A tryptophan on a β-strand is the most distinctive residue of this site on a DUF3107 domain-containing protein from Actinomycetota. A tyrosine, a phenylalanine and a few glutamates share the mostly β-stranded surface, which was faced by a helical minibinder of 91 residues.

Target sequence: MRSLVVHFTGGTEVTIDIDAEPEQVFADLAEPGAWLVVADSEGELHYLAKNQITYLTFGNKKGIGFA

Starting binder: SKKDRALFLAGLAATRLYRVLRRKYGEETAQEAAEDFLDSIAEIFEGEEEEEEEEGEYLYSLFANMPPEVFERNADRIAEELVEIWLRRRQ

Computed backbone of the complex, before any changes:
Amino acid sequence: MRSLVVHFTGGTEVTIDIDAEPEQVFADLAEPGAWLVVADSEGELHYLAKNQITYLTFGNKKGIGFA
Amino acid sequence: SKKDRALFLAGLAATRLYRVLRRKYGEETAQEAAEDFLDSIAEIFEGEEEEEEEEGEYLYSLFANMPPEVFERNADRIAEELVEIWLRRRQ
């Protein structure tokens, strides 16, 4: 599990704890469609407008003992 | 732009809609509902014609001019309205 920070135009940010690898997130971002769908570590889906994303940042992996 | 902001806010609204429906109806149903909602928003803001349906006019007015701060203050009420729209569509 690590944090993903999605940066949007205008400076707004969304922080999501994810279990997916960064490679999977980038693969999803490259797929056709207007929306990036990200599952968080609790199973909730987040719907993010692809054309509003400026860049992604990924945190370091977190150990299970900190959950 | 107005369209870009509306799409961003629609994504946040869809996230809330998914969360509410997942608890009541399960993951598959919640995902379908969120995706149907986003398709509706994309159609409303990608089309060149004015919306003539009552639901379409409501969704346009809700997202076209809403600042993100106003959305955050009203997020629970907005999610409730989206659930009601979804329930009517199931009828």

Nothing here was measured: all structures and effects on binding are computational predictions. Each variant was made from the best design so far, called the parent, and compared with it.

## Variant 1: R19F

The predicted affinity of R19F declined sharply from the parent's. Binder Arg19, on helix 1, had lain against target Glu44, and with phenylalanine there the complex could not be modelled reliably. A flexible, positive side chain probably suited that acidic neighbour better than a neutral ring.

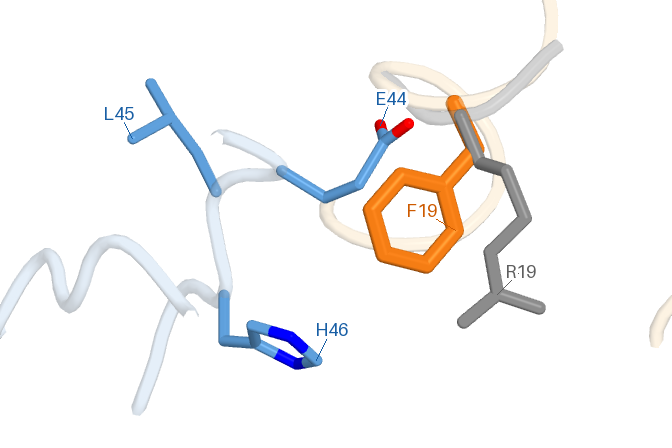
R19F near target Glu44, Leu45 and His46, with the old side chain gray, the new one orange and target residues blue. The close-ups each come from a single predicted structure, whose polar contacts are dashed; the text goes by what most predictions agree on, which may be fewer bonds.

## Variant 2: L7F, G11K, L12N, R22Q

With these helix 1 mutations, the binder was predicted to hold the target far less firmly. No dependable binding mode emerged. In the parent, binder Leu7 rested on target Trp35, Gly11 and Leu12 grazed target Tyr47, and Arg22 formed a salt bridge with target Glu44. Lysine may have been too large for the space at Gly11, but no single mutation could be blamed.

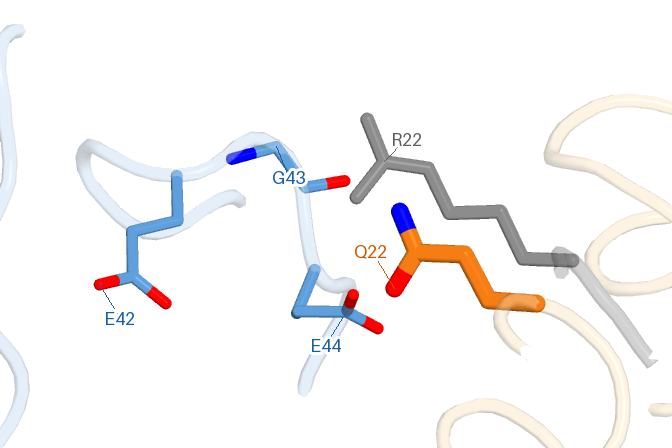
R22Q near target Glu42, Gly43 and Glu44, with the variant laid onto the parent's pose.

## Variant 3: A42E

Versus the parent, A42E bound better in the prediction. Binder Ala42, on helix 2, had made no lasting contact, whereas glutamate lay against target Trp35 and hydrogen-bonded to it. The gain plausibly came from a side chain long enough to reach the indole, whose NH can also donate to a carboxylate. This variant became the parent.

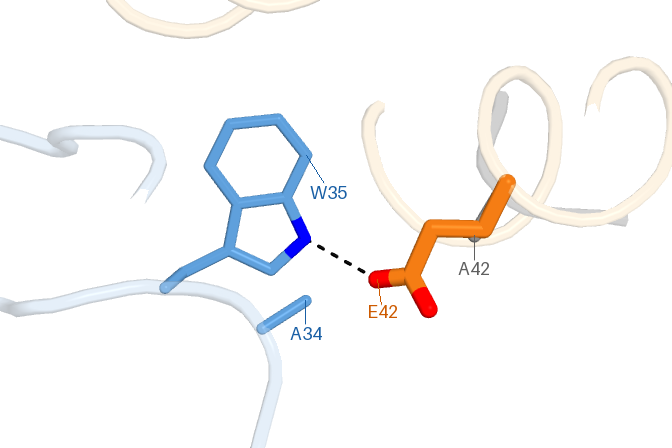
A42E beside target Ala34 and Trp35.

## Variant 4: D4Q, A14M

Given D4Q and A14M, the variant was expected to fall far short of the parent in binding. Binder Asp4, early in helix 1, had hydrogen-bonded to target Gln52, and binder Ala14 had sat against target Tyr47. The variant could not be placed with confidence. Methionine may have crowded the tyrosine, though losing the aspartate could also have mattered.

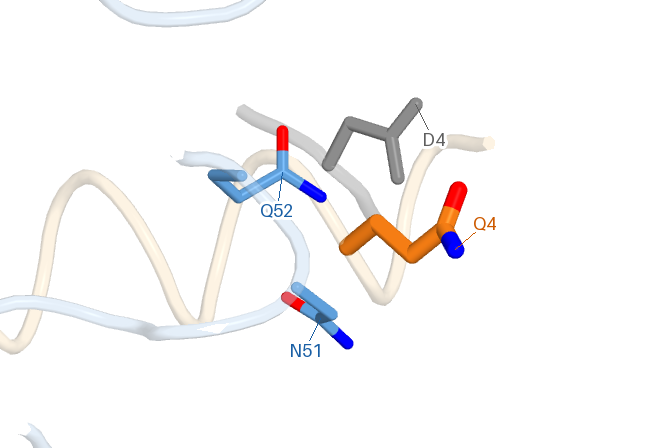
D4Q near target Asn51 and Gln52.

## Variant 5: F8L, L12F

F8L and L12F together made predicted binding stronger. On helix 1, binder Phe8 had contacted target Phe8 and Thr12, while binder Leu12 only brushed target Val14 and Tyr47. Now binder Phe12 covered target Phe8, Thr12 and Val14, and binder Leu8 met target Phe8 and Gln52. Moving the ring one helical turn apparently filled this largely nonpolar patch better. Both mutations were carried forward.

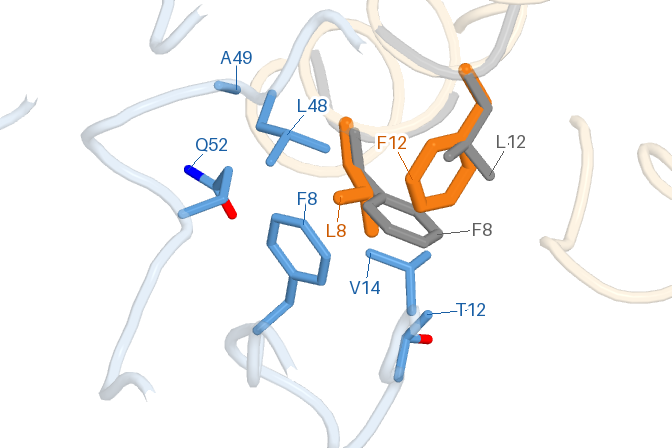
F8L and L12F among target Phe8, Thr12, Val14 and Gln52.

## Variant 6: G11A, A14V, Y18Q, E42Y

Computed affinity for this combination fell far below the parent's, and no convincing complex formed. The binder's Gly11 and Ala14, both close to target Tyr47, had been enlarged. Its Tyr18 ring, which had spanned target Glu44, Leu45 and Tyr47, was gone, as was its glutamate on target Trp35. Crowding and lost packing were both possible causes.

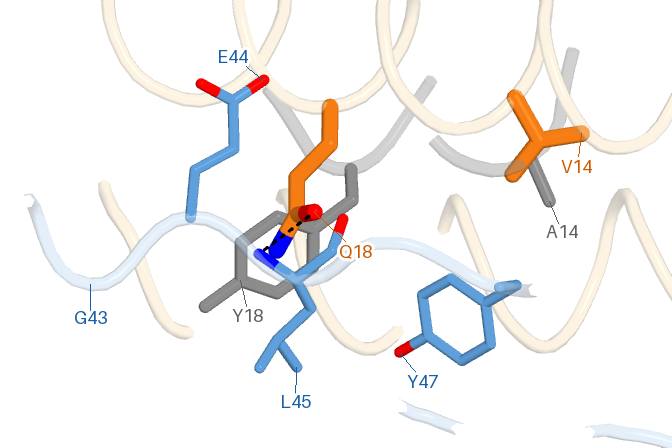
Y18Q and A14V near target Glu44, Leu45 and Tyr47.

## Variant 7: L7M, E50L, G56Y, E84R

With these mutations, the modelled binder held the target more firmly. Binder Met7 lay on target Trp35, as leucine had. Binder positions 50 in a loop, 56 in helix 3 and 84 in helix 4 made no persistent target contact before or after. Flexible methionine may have fitted the indole better, but the contacts did not explain the gain. All four mutations passed into the new parent.

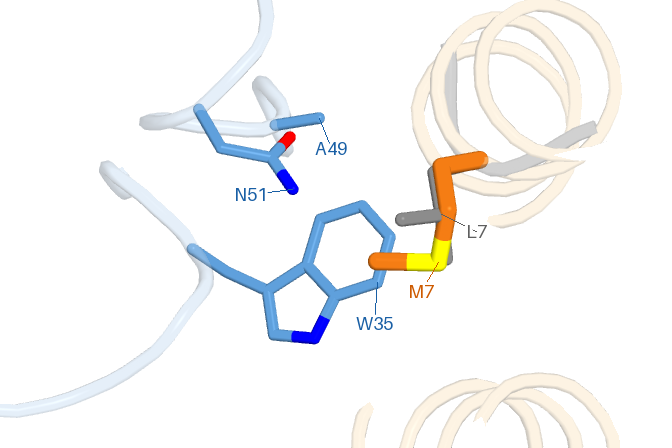
L7M near target Trp35, Ala49 and Asn51.

## Variant 8: D4S, A14F

Against the parent, D4S with A14F was predicted to bind far worse. No trustworthy arrangement was found. As in variant 4, the binder had given up the aspartate bonded to target Gln52 and put a large residue where alanine met target Tyr47. A clash seemed likely, but the two effects again could not be separated.

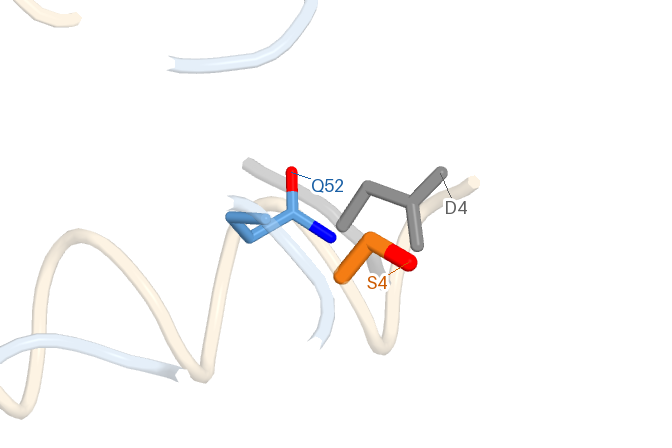
D4S beside target Gln52.

## Variant 9: R22Y, E42K

Given R22Y and E42K, binding was expected to fall well short of the parent's. Binder Arg22 had paired with target Glu44 and hydrogen-bonded to the backbone of target Glu42; tyrosine made no stable contact. Binder Lys42 touched target Ala34 instead of Trp35. Binder Arg19 and Arg23 formed salt bridges with target Glu44, which apparently did not make up for the losses on both helices.

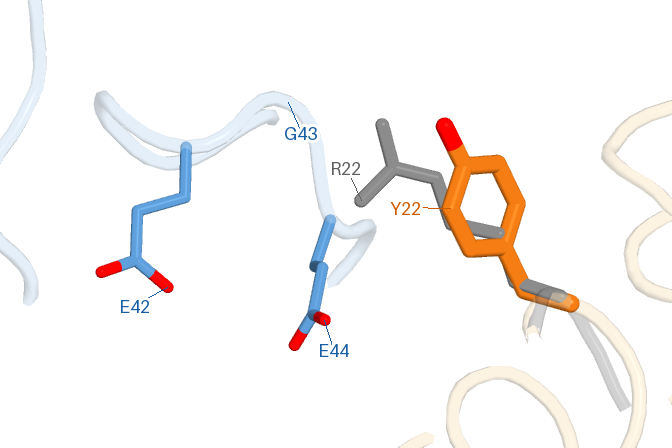
R22Y near target Glu42, Gly43 and Glu44.

## Variant 10: P68I

P68I made essentially no difference to predicted binding. Proline and isoleucine at this helix 4 position both only skimmed target Thr12, suggesting that it was too peripheral to matter much. Binder Glu42 picked up a contact with target Ala34, without evident benefit. The parent was kept.

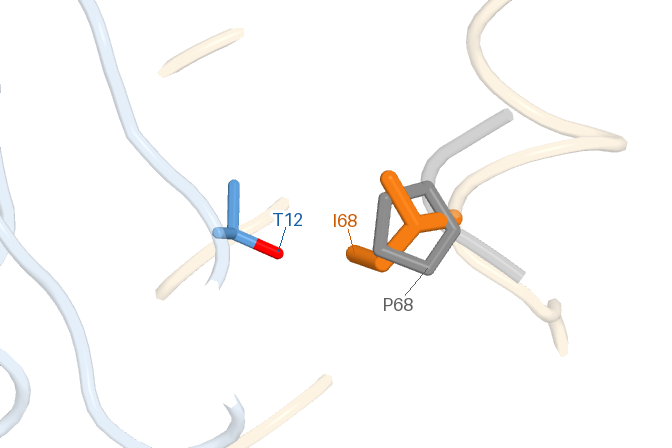
P68I near target Thr12.

## Variant 11: F12H, Q31T, L38M, E42D

Predicted affinity dropped steeply with this set. Binder His12 still met target Phe8 but lost Thr12 and Val14, and binder Thr31 only grazed target Leu45, where glutamine had packed. Binder Met38 and Asp42 preserved their predecessors' contacts, and binder Ile41 newly reached target Trp35. The smaller side chains at 12 and 31 were therefore the likelier causes, though neither was tested alone.

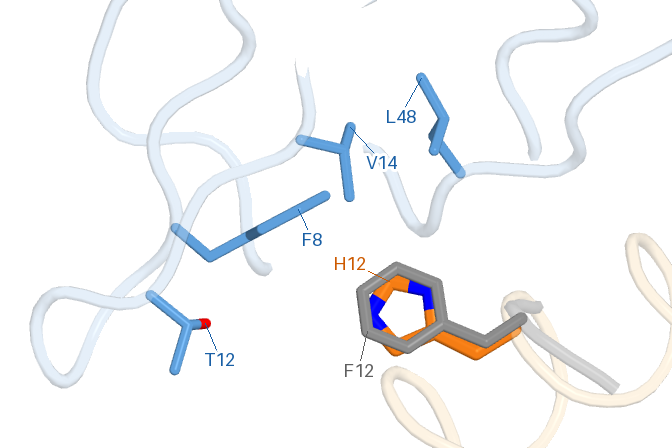
F12H near target Phe8, Thr12 and Val14.

## Variant 12: M7A, Y18I

With M7A and Y18I, the binder's predicted hold was much weaker. Binder Ala7 scarcely reached target Trp35, and binder Ile18 kept target Leu45 and Tyr47 but lost Glu44. Binder Arg22 also let go of target Gly43 and the target Glu42 backbone. New contacts, from binder Arg19 to target Glu44 and binder Glu35 to target Tyr47, seemingly could not replace the missing packing.

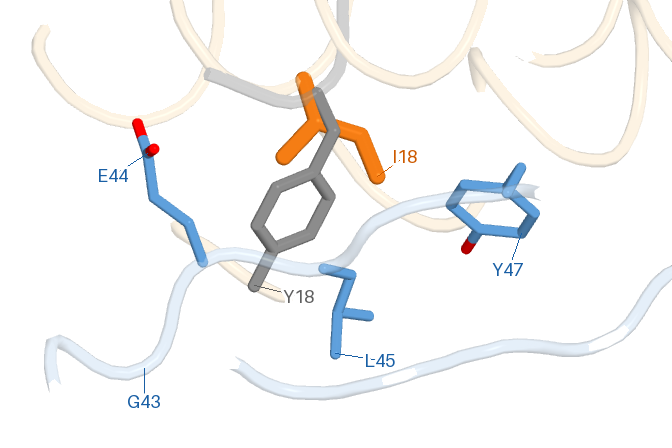
Y18I near target Gly43, Glu44, Leu45 and Tyr47.

## Variant 13: Y18L, R19Y

Versus the parent, Y18L with R19Y bound far worse in the model. Like isoleucine, binder Leu18 missed target Glu44, and binder Arg22 again lost its hold on target Glu42 and Gly43. This repetition suggested that the Tyr18 ring helped seat that end of helix 1. Binder Tyr19 still lay against target Glu44, though without arginine's charge, and binder Glu35 gained a hydrogen bond to target Tyr47.

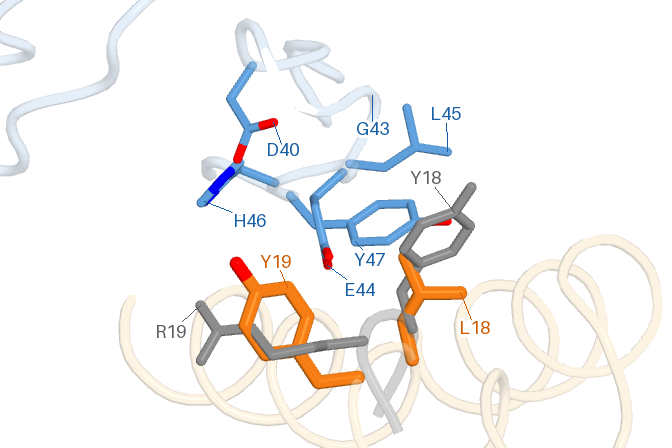
Y18L and R19Y near target Glu44, Leu45, His46 and Tyr47.

## Variant 14: A34F

Given A34F, the variant was expected to trail the parent badly in binding. Binder Ala34, on helix 2, had sat directly against target Tyr47, and with phenylalanine no reliable complex was obtained. Most likely the space held a methyl group but not another ring.

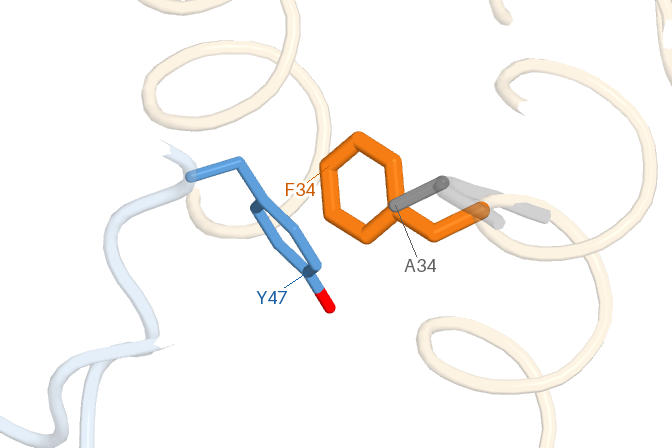
A34F beside target Tyr47, with the variant laid onto the parent's pose.

## Variant 15: T15P

T15P made computed binding much weaker, leaving the binder's position uncertain. Binder Thr15 had rested on target His46 and hydrogen-bonded to the backbone of target Tyr47. Proline has no hydroxyl to make such a bond, and probably also distorted the middle of helix 1.

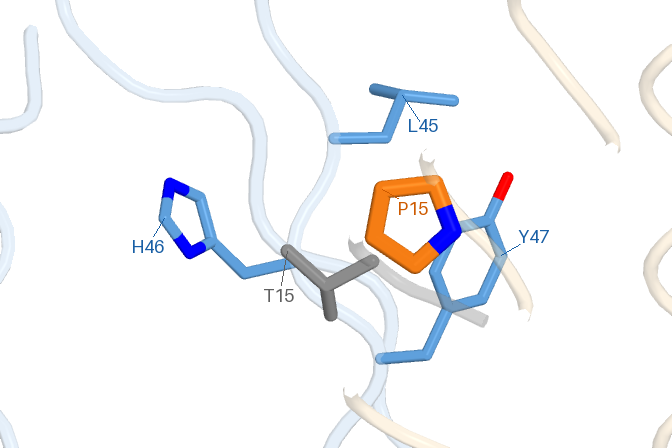
T15P near target Leu45, His46 and Tyr47.

## Variant 16: R22H, E42V

The predicted affinity of R22H with E42V stayed about level with the parent's. Binder His22 traded arginine's salt bridge and backbone bond for a hydrogen bond to target Glu44. Binder Val42 lay on target Trp35 without hydrogen-bonding to it. Unlike variant 9, this pair stayed in touch with both partners, which may have mattered more than the particular bonds. The parent was retained.

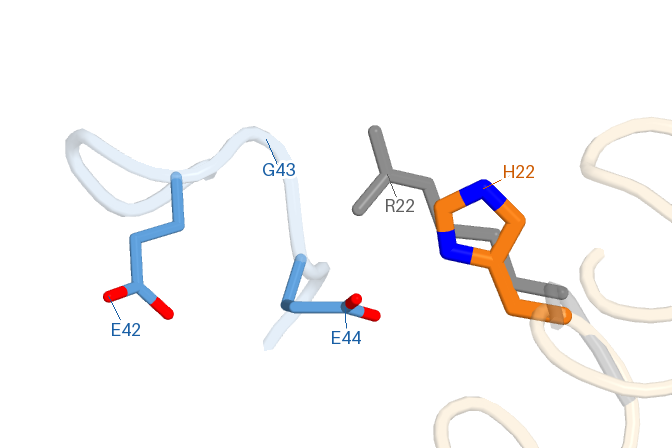
R22H near target Glu42, Gly43 and Glu44.

## What the predictions favored

The best design was variant 7, carrying L7M, F8L, L12F, A42E, E50L, G56Y and E84R. It gave a confidently modelled interface and was predicted to bind far better than the starting design.

Final binder: SKKDRAMLLAGFAATRLYRVLRRKYGEETAQEAAEDFLDSIEEIFEGEELEEEEEYEYLYSLFANMPPEVFERNADRIAEELVRIWLRRRQ

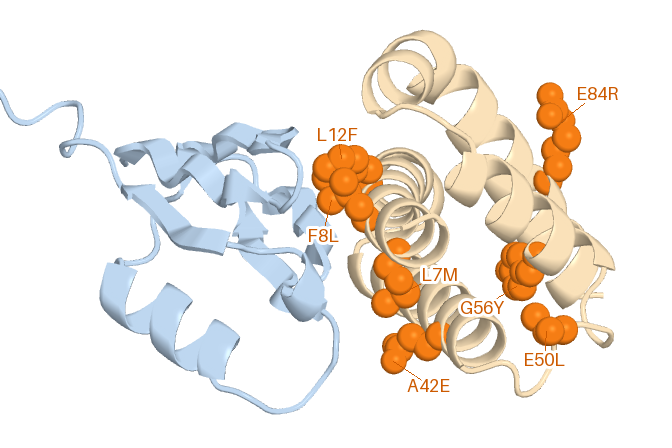
The whole final complex, with the target pale blue, the binder pale orange and side chains that differ from the start as orange spheres.

The predictions favored a binder that laid helices 1 and 2 around target Tyr47 and Trp35. The tyrosine seemed to need room, provided by binder Gly11, Ala14 and Ala34, with Thr15 bonding to its backbone and Tyr18 alongside. The tryptophan was best covered by binder Met7, Leu38 and a residue at 42 that reached it: glutamate, or valine in one pairing.

Target Phe8, Thr12 and Val14 suited an aromatic ring at binder position 12, paired with leucine at 8. At the edges, the favored design kept binder Asp4 on target Gln52, Gln31 on target Leu45, and Arg19 and Arg22 by target Glu44, although histidine at 22 was tolerated alongside Val42.

The clearest things to avoid, each tested alone, were a bulky ring at binder position 34, proline at 15 and phenylalanine at 19. Enlarging positions 11 or 14 and removing the rings at 12 or 18 also accompanied large predicted losses, though always together with other mutations.